# Designing a minibinder for an ArnR1-like winged helix-turn-helix domain

A protein surface that mixes oily and charged side chains poses two problems at once. A binder has to cover the hydrophobic groups closely enough to displace water, while leaving each nearby charge either solvated or paired. The site considered here is of this kind, with aromatic and aliphatic side chains set among charged ones on a mostly helical surface. It belongs to an ArnR1-like winged helix-turn-helix domain-containing protein from candidate division MSBL1.

Target sequence: MKLNEDRWDILSDILEPIYENESCNFSKLEKEMNLPTQKLKKYIAFLSGERYLDTENENGKKQVTITGRGRVLFRIVNLREKPEKESEVLAEK

The starting design is an 80-residue minibinder: SEEERFESIAEFMEEMKEKFEAKGEKAEKYSIETLEELIDMFETAIELFKEAGGDTESLIETLEKVRDKLKEVLERKRAQ

Structure prediction before any mutation:
């Protein structure tokens, strides 16, 4: 039951550095994510194809920039965490 | 399952709606304080998606439905 959580965690981890810096090159994301390059490429392609990110080649390096839609997605993804922990504690009582 | 990514926007949207609906299903278990926090978070999300535009109307409708459910539960708990 944790596989869906992994996808959402990965999504949040990808978006965070781009959100904080407005843009980020692909090589930096690759190093920070500690994710297989092909998997990272699939996530970036999905997000870009759905207009959450823009990609651009700059001096032979792929730059990834967050869009307005992407900023909304990141805030929504981050909203999913907080109350679940409180609910779990209360349920134990 | 080896694909730790979303296959399509439709799948992504459905999973988002499912996660928000799950919070509505747990509404009776939350404290008053948690319900207040969740309602504020849902209202914030609704506003952000309306501002961002695009094809998010179904997601917004889901958020509004869950927010209304949380409000109903909150009002009932406050009356107790």
């Amino acid at each position: 039951m944790k596989l869906n959580e992994d996808r959402w965690d990965i999504l949040s981890d990808i978006l965070e550095p781009i959100y904080e810096n407005e843009s980020c090159n692909f090589s930096k994301l690759e190093k920070e994510m500690n994710l297989p390059t092909q998997k990272l490429k699939k996530y970036i392609a999905f997000l870009s194809g759905e207009r959450y990110l823009d990609t651009e080649n700059e001096n032979g390096k792929k730059q990834v920039t967050i869009t307005g839609r992407g900023r909304v997605l990141f805030r929504i993804v981050n909203l999913r965490e907080k109350p679940e922990k409180e609910s779990e504690v209360l349920a134990e009582k | 399952s080896e694909e730790e990514r979303f296959e399509s926007i439709a799948e992504f949207m459905e999973e988002m709606k499912e996660k928000f609906e799950a919070k509505g299903e747990k509404a009776e278990k939350y404290s008053i304080e948690t319900l207040e926090e969740l309602i504020d978070m849902f209202e914030t999300a609704i506003e952000l998606f309306k501002e961002a535009g695009g094809d998010t109307e179904s997601l917004i409708e889901t958020l509004e439905k869950v927010r209304d459910k949380l409000k109903e539960v909150l009002e009932r708990k406050r009356a107790q």

Every structure and effect described here comes from a computer model's assessment of the interface, not from measurement. Each step compares a variant with the working design, meaning the best-ranked sequence so far. At the outset that is the starting design, which cannot be placed on the target with confidence.

Step 1. F12V, in the binder's first helix, ranks worse than the starting design. The change trades a broad aromatic ring for a small branched side chain that is less suited to helices. Neither version has a reliable pose, so the decline cannot be traced to a particular contact. F12 stays.

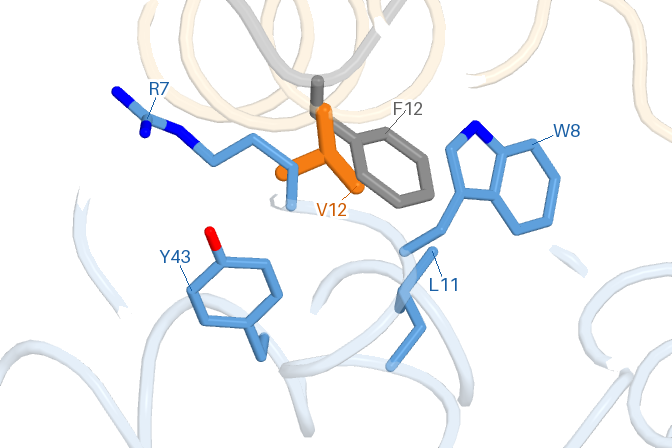
F12V near target R7, W8, L11 and Y43, with the old binder laid onto the new pose, the old side chain gray, the new one orange and target residues blue. The close-ups each come from a single predicted structure, whose polar contacts are dashed; the text counts only contacts that most of the models share.

Step 2. I9K, also in the first helix, leaves predicted binding about the same. The isoleucine had no dependable placement, whereas the lysine lies against target E50 and forms a salt bridge with it. The charges are complementary, but the pairing brings no overall gain, and the change is set aside.

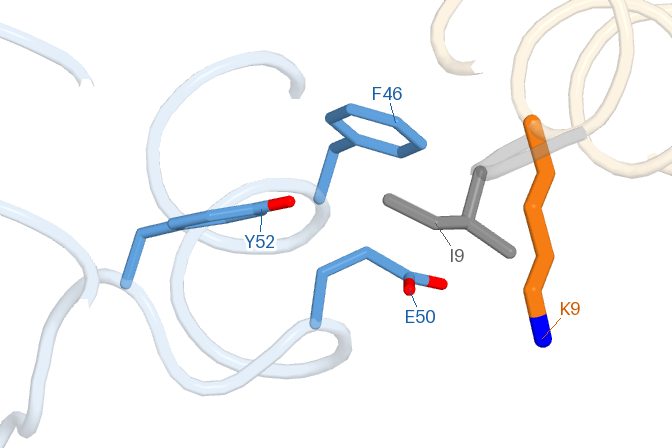
I9K beside target F46, E50 and Y52.

Step 3. With K19V, farther along the same helix, the design ranks about level. A flexible, positive side chain becomes a short hydrophobic one, but the binder's placement is uncertain both before and after, leaving no contacts to interpret. The working design keeps K19.

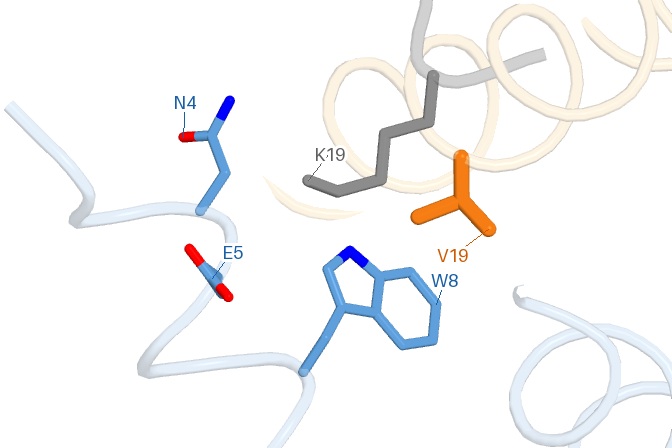
K19V with target N4, E5 and W8.

Step 4. A45Y, in the binder's second helix, underperforms in silico. Tyrosine needs far more room than alanine, so crowding is a possible cause, although there is no trustworthy pose in which to check it. A45 is retained.

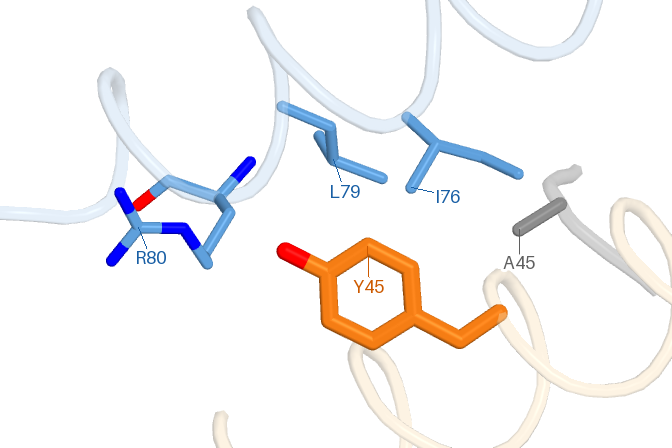
A45Y near target I76, L79 and R80.

Step 5. I9N makes no appreciable difference to the ranking. A small, neutral amide at this first-helix position leaves the pose as unsettled as it is with isoleucine. The starting sequence remains the working design.

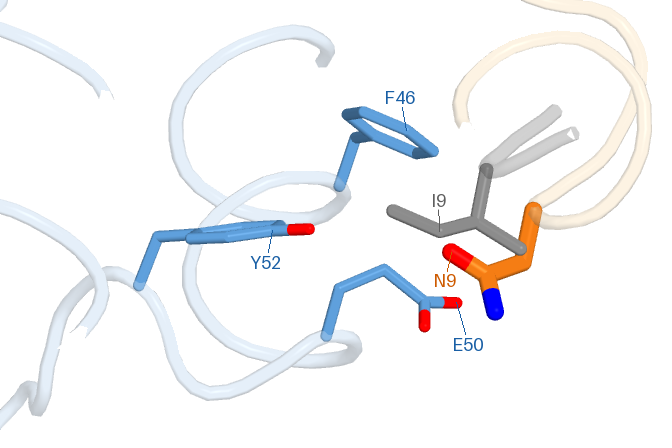
I9N alongside target F46, E50 and Y52.

Step 6. The M41A variant, changed in the second helix, is expected to be a stronger binder. The complex now has a confident arrangement, in which binder A41 rests against target R75. Alanine favors helices and takes up little space, so it may let this helix approach the target where the longer methionine would get in the way. M41A is carried forward.

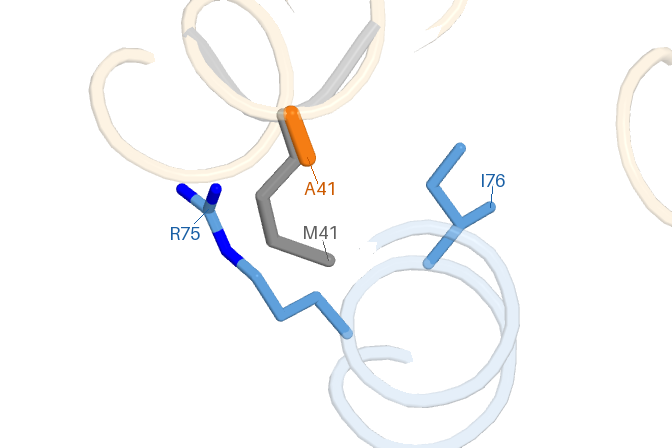
M41A with target R75 and I76, the old binder laid onto the new pose.

Step 7. I9R outperforms the working design in silico and is adopted. In this background binder I9 touches target E50, and arginine keeps that contact while adding a salt bridge. A close approach between two negative residues, binder E4 and target D6, also disappears. Both effects may help, but lysine made the same bridge without benefit before M41A was present, so the value of a positive charge here seems to depend on context.

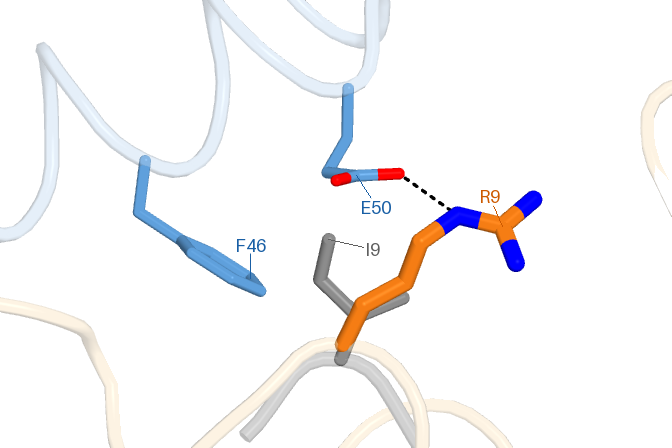
I9R next to target F46 and E50.

Step 8. Predicted binding is essentially unchanged by K19L. Binder K19 lies against target W8, and leucine preserves that contact while also reaching target V77. Elsewhere, binder E15 loses its hydrogen bond to target W8, and binder F20 leaves target L73. The gains and losses may cancel, and K19 stays.

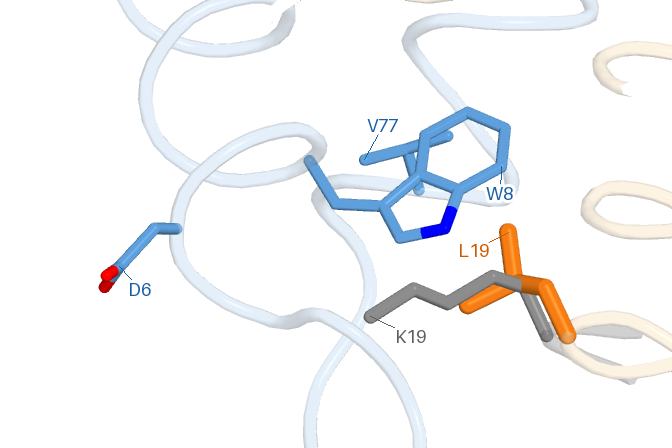
K19L among target D6, W8 and V77.

Step 9. E7K, in the loop preceding the binder's first helix, ranks on a par with the working design. Neither glutamate nor lysine makes a persistent contact with the target, which probably explains why even a reversal of charge matters so little. The change is not kept.

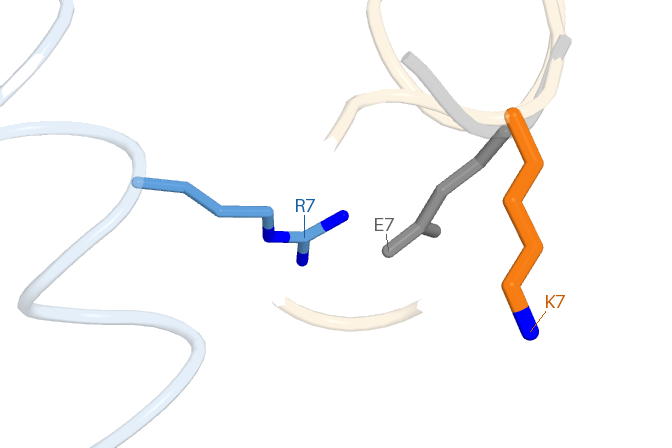
E7K shown with target R7.

Step 10. F49Y, in the second helix, ranks better. Binder F49 sits against target Y52 and R69. Tyrosine maintains the packing with R69 and now meets Y52 through a hydrogen bond. The added hydroxyl appears to suit a spot that offers both a surface for the ring and a polar partner. Binder S31 also gains a backbone hydrogen bond to target E81, and binder T34 meets target L79. Y49 joins the working design.

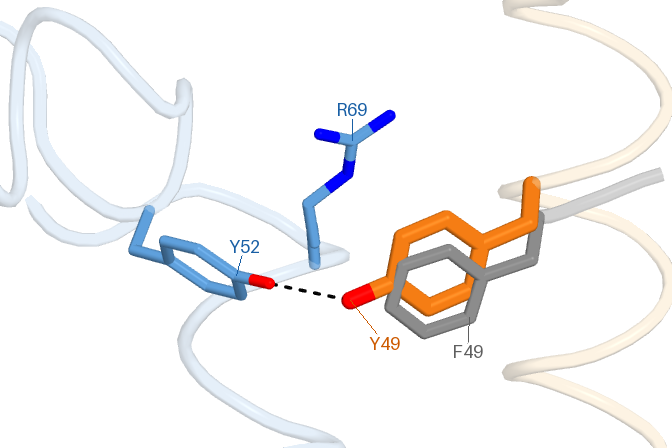
F49Y with target Y52 and R69.

Step 11. After K23I, late in the first helix, predicted binding is much weaker. Binder K23 lies along target I76 and hydrogen bonds to the backbone of target I76 and L79. Isoleucine has no side-chain donor and touches target R80 instead. Other contacts rearrange: binder K19 gains a salt bridge with target D6, but binder F6 leaves target L11 and binder F12 leaves target W8. The lysine may be an anchor that keeps the helix in register, and it is retained.

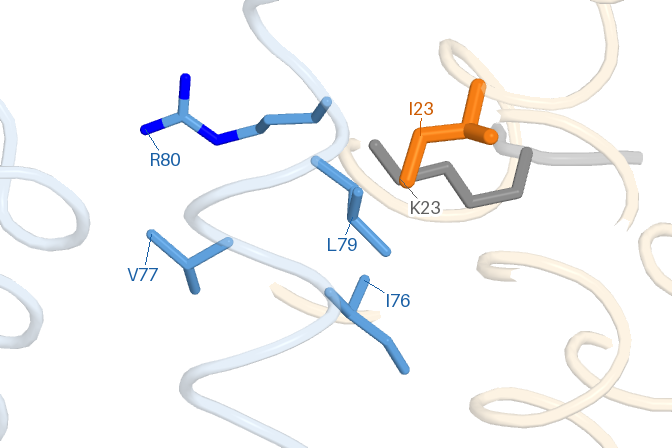
K23I near target I76, V77, L79 and R80.

Step 12. Made together, F6W in the binder's opening loop and E15K in its first helix rank far worse. Binder F6 nestles among target R7, W8, L11, Y43 and F46, whereas W6 here reaches only Y43. Binder K15 still touches target W8 and pairs with target E5, but gives up the glutamate's hydrogen bond to W8 and salt bridge to target R7. Binder E11 loses its bridge to R7 as well. Disruption of this polar network is a plausible cause, though this step cannot separate the two changes. Neither is kept.

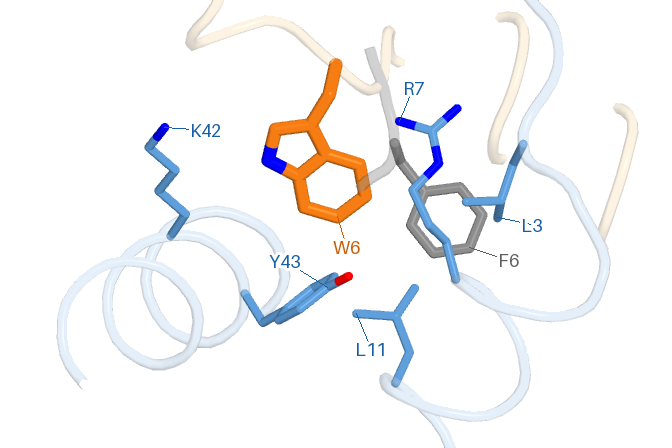
F6W with target L3, R7, L11, K42 and Y43, the old binder laid onto the new pose.

Step 13. F42W, in the second helix, underperforms by a wide margin in silico. Binder F42 makes a hydrophobic contact with target I76, and with tryptophan the complex no longer has a reliable pose. The larger double ring may not fit the space that phenylalanine occupies. F42 stays.

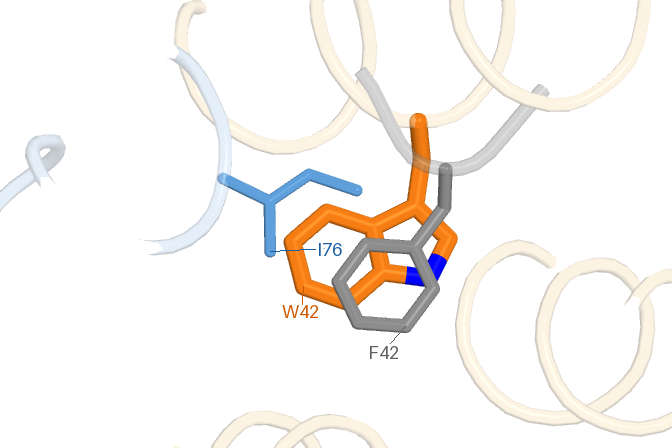
F42W beside target I76.

Step 14. A variant combining M16Q and K23I, both in the first helix, is expected to be a weaker binder. Binder M16 spans target W8, Y52 and L73, while glutamine retains only W8, adding a hydrogen bond to it. Binder I23 again lacks the lysine's hydrogen bonds and now touches target W8 and R80. The pose shifts, bringing binder F20 onto target W8 but costing binder F6 and F12 some of their packing. The decline is smaller than with K23I alone, so M16Q cannot be called harmful on this evidence. Both changes are dropped.

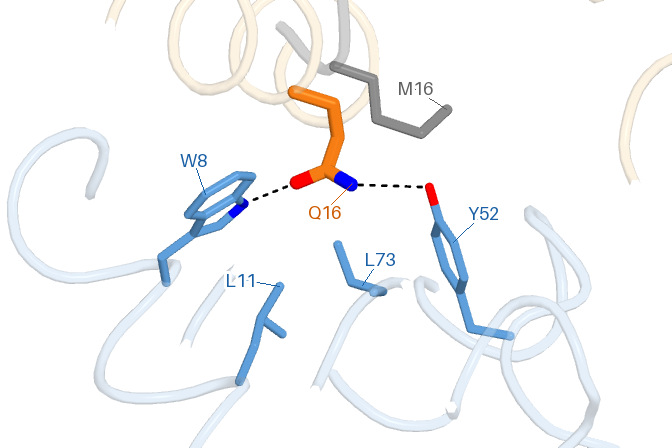
M16Q among target W8, L11, Y52 and L73.

Step 15. Pairing S8N in the opening loop with F12Y makes predicted binding far weaker. Binder S8 only grazes target F46, and asparagine finds no lasting contact. Binder F12 fits among target W8, L11, F46 and Y52, whereas tyrosine keeps F46 and hydrogen bonds to Y52 but loses W8 and L11. The links from binder E11 to target R7 and from binder E15 to target W8 lose their salt bridge and hydrogen bond, respectively. A hydroxyl may be awkward in this hydrophobic cluster, although S8N could contribute. The working design is unchanged.

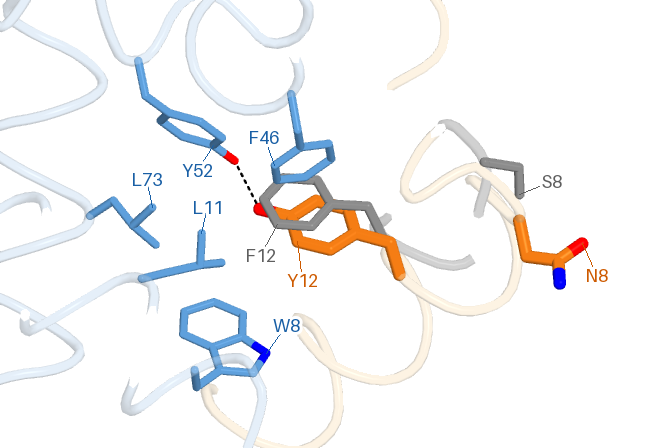
F12Y and S8N with target W8, L11, F46, Y52 and L73.

Step 16. F6W together with R9A ranks better. This time binder W6 keeps all of the phenylalanine's partners: target R7, W8, L11, Y43 and F46. Binder A9 gives up the salt bridge and merely brushes target F46 and E50. The opening loop engages more fully, with backbone hydrogen bonds from binder E3 to target Y43 and from binder E4 to target R7, and with binder R5 against target F46. Binder S31 loses its bond to target E81. A smaller residue at position 9 may let the loop settle around the larger ring, but neither change is tested alone. Both are carried forward.

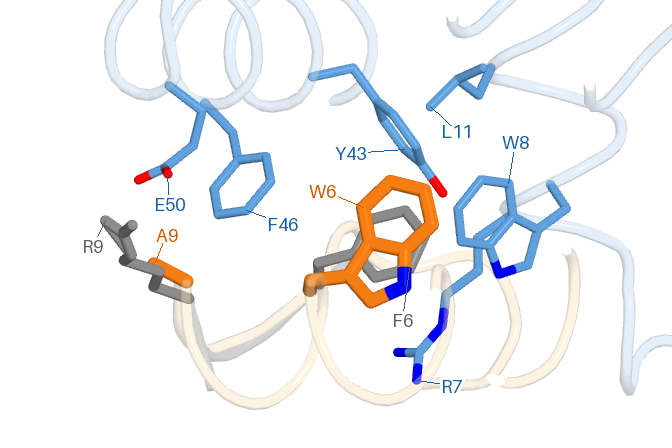
F6W and R9A with target R7, W8, L11, Y43, F46 and E50.

Step 17. With F12L, the design is expected to be a much weaker binder. Leucine still touches target W8, F46 and Y52 but no longer reaches target L11. Binder E3 also loses its backbone hydrogen bond to target Y43, and binder R5 comes away from target F46. Hydrophobicity alone seems insufficient here, and phenylalanine's reach and flat shape may also support the neighboring loop. F12 is retained.

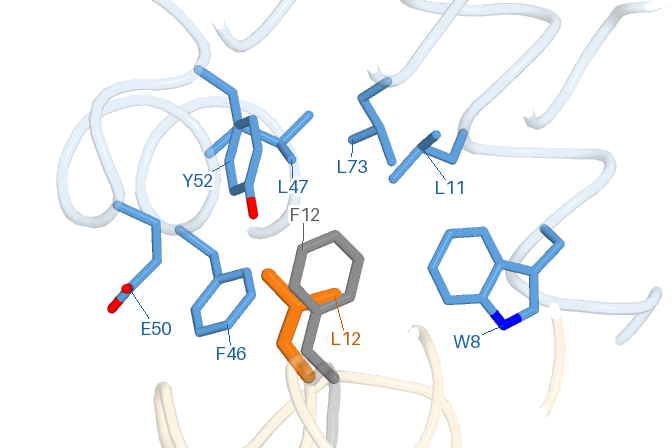
F12L among target W8, L11, F46, L47, E50, Y52 and L73.

The best design in the series is the one from step 16. It differs from the start by F6W, I9A, M41A and F49Y, ranks far better, and has a confidently predicted interface.

Final sequence: SEEERWESAAEFMEEMKEKFEAKGEKAEKYSIETLEELIDAFETAIELYKEAGGDTESLIETLEKVRDKLKEVLERKRAQ

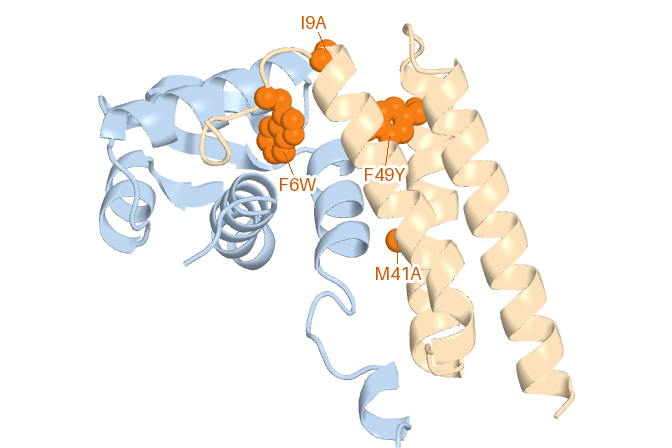
The whole final complex, with the target pale blue, the binder pale orange and the side chains that differ from the start shown as orange spheres.

Against this target, the predictions favor closely fitted hydrophobic side chains over the patch formed by target W8, L11, Y43, F46 and Y52. Binder position 12 does best with phenylalanine, since valine, leucine and tyrosine (the last paired with S8N) all rank lower. Binder position 6 supplies another aromatic ring, with tryptophan favored when accompanied by alanine at position 9, and binder M16 extends the packing to target L73.

Along target V72, R75 and I76, the predictions favor restraint in size: alanine at binder positions 41 and 45, and phenylalanine rather than tryptophan at 42. Binder T34 and L38 cover target L79 nearby.

The favored polar groups have specific partners. Binder K23 reaches the backbone of target I76, binder Y49 hydrogen bonds to target Y52, and binder E11 and E15 pair with target R7, although neither glutamate is tested alone. Binder positions 7 and 19 tolerate the changes tried, and a salt bridge from position 9 is optional. The predictions argue against adding bulk at binder positions 41, 42 and 45, replacing the hydrogen-bonding lysine at 23 with a hydrophobic side chain, or altering the plain aromatic ring at 12.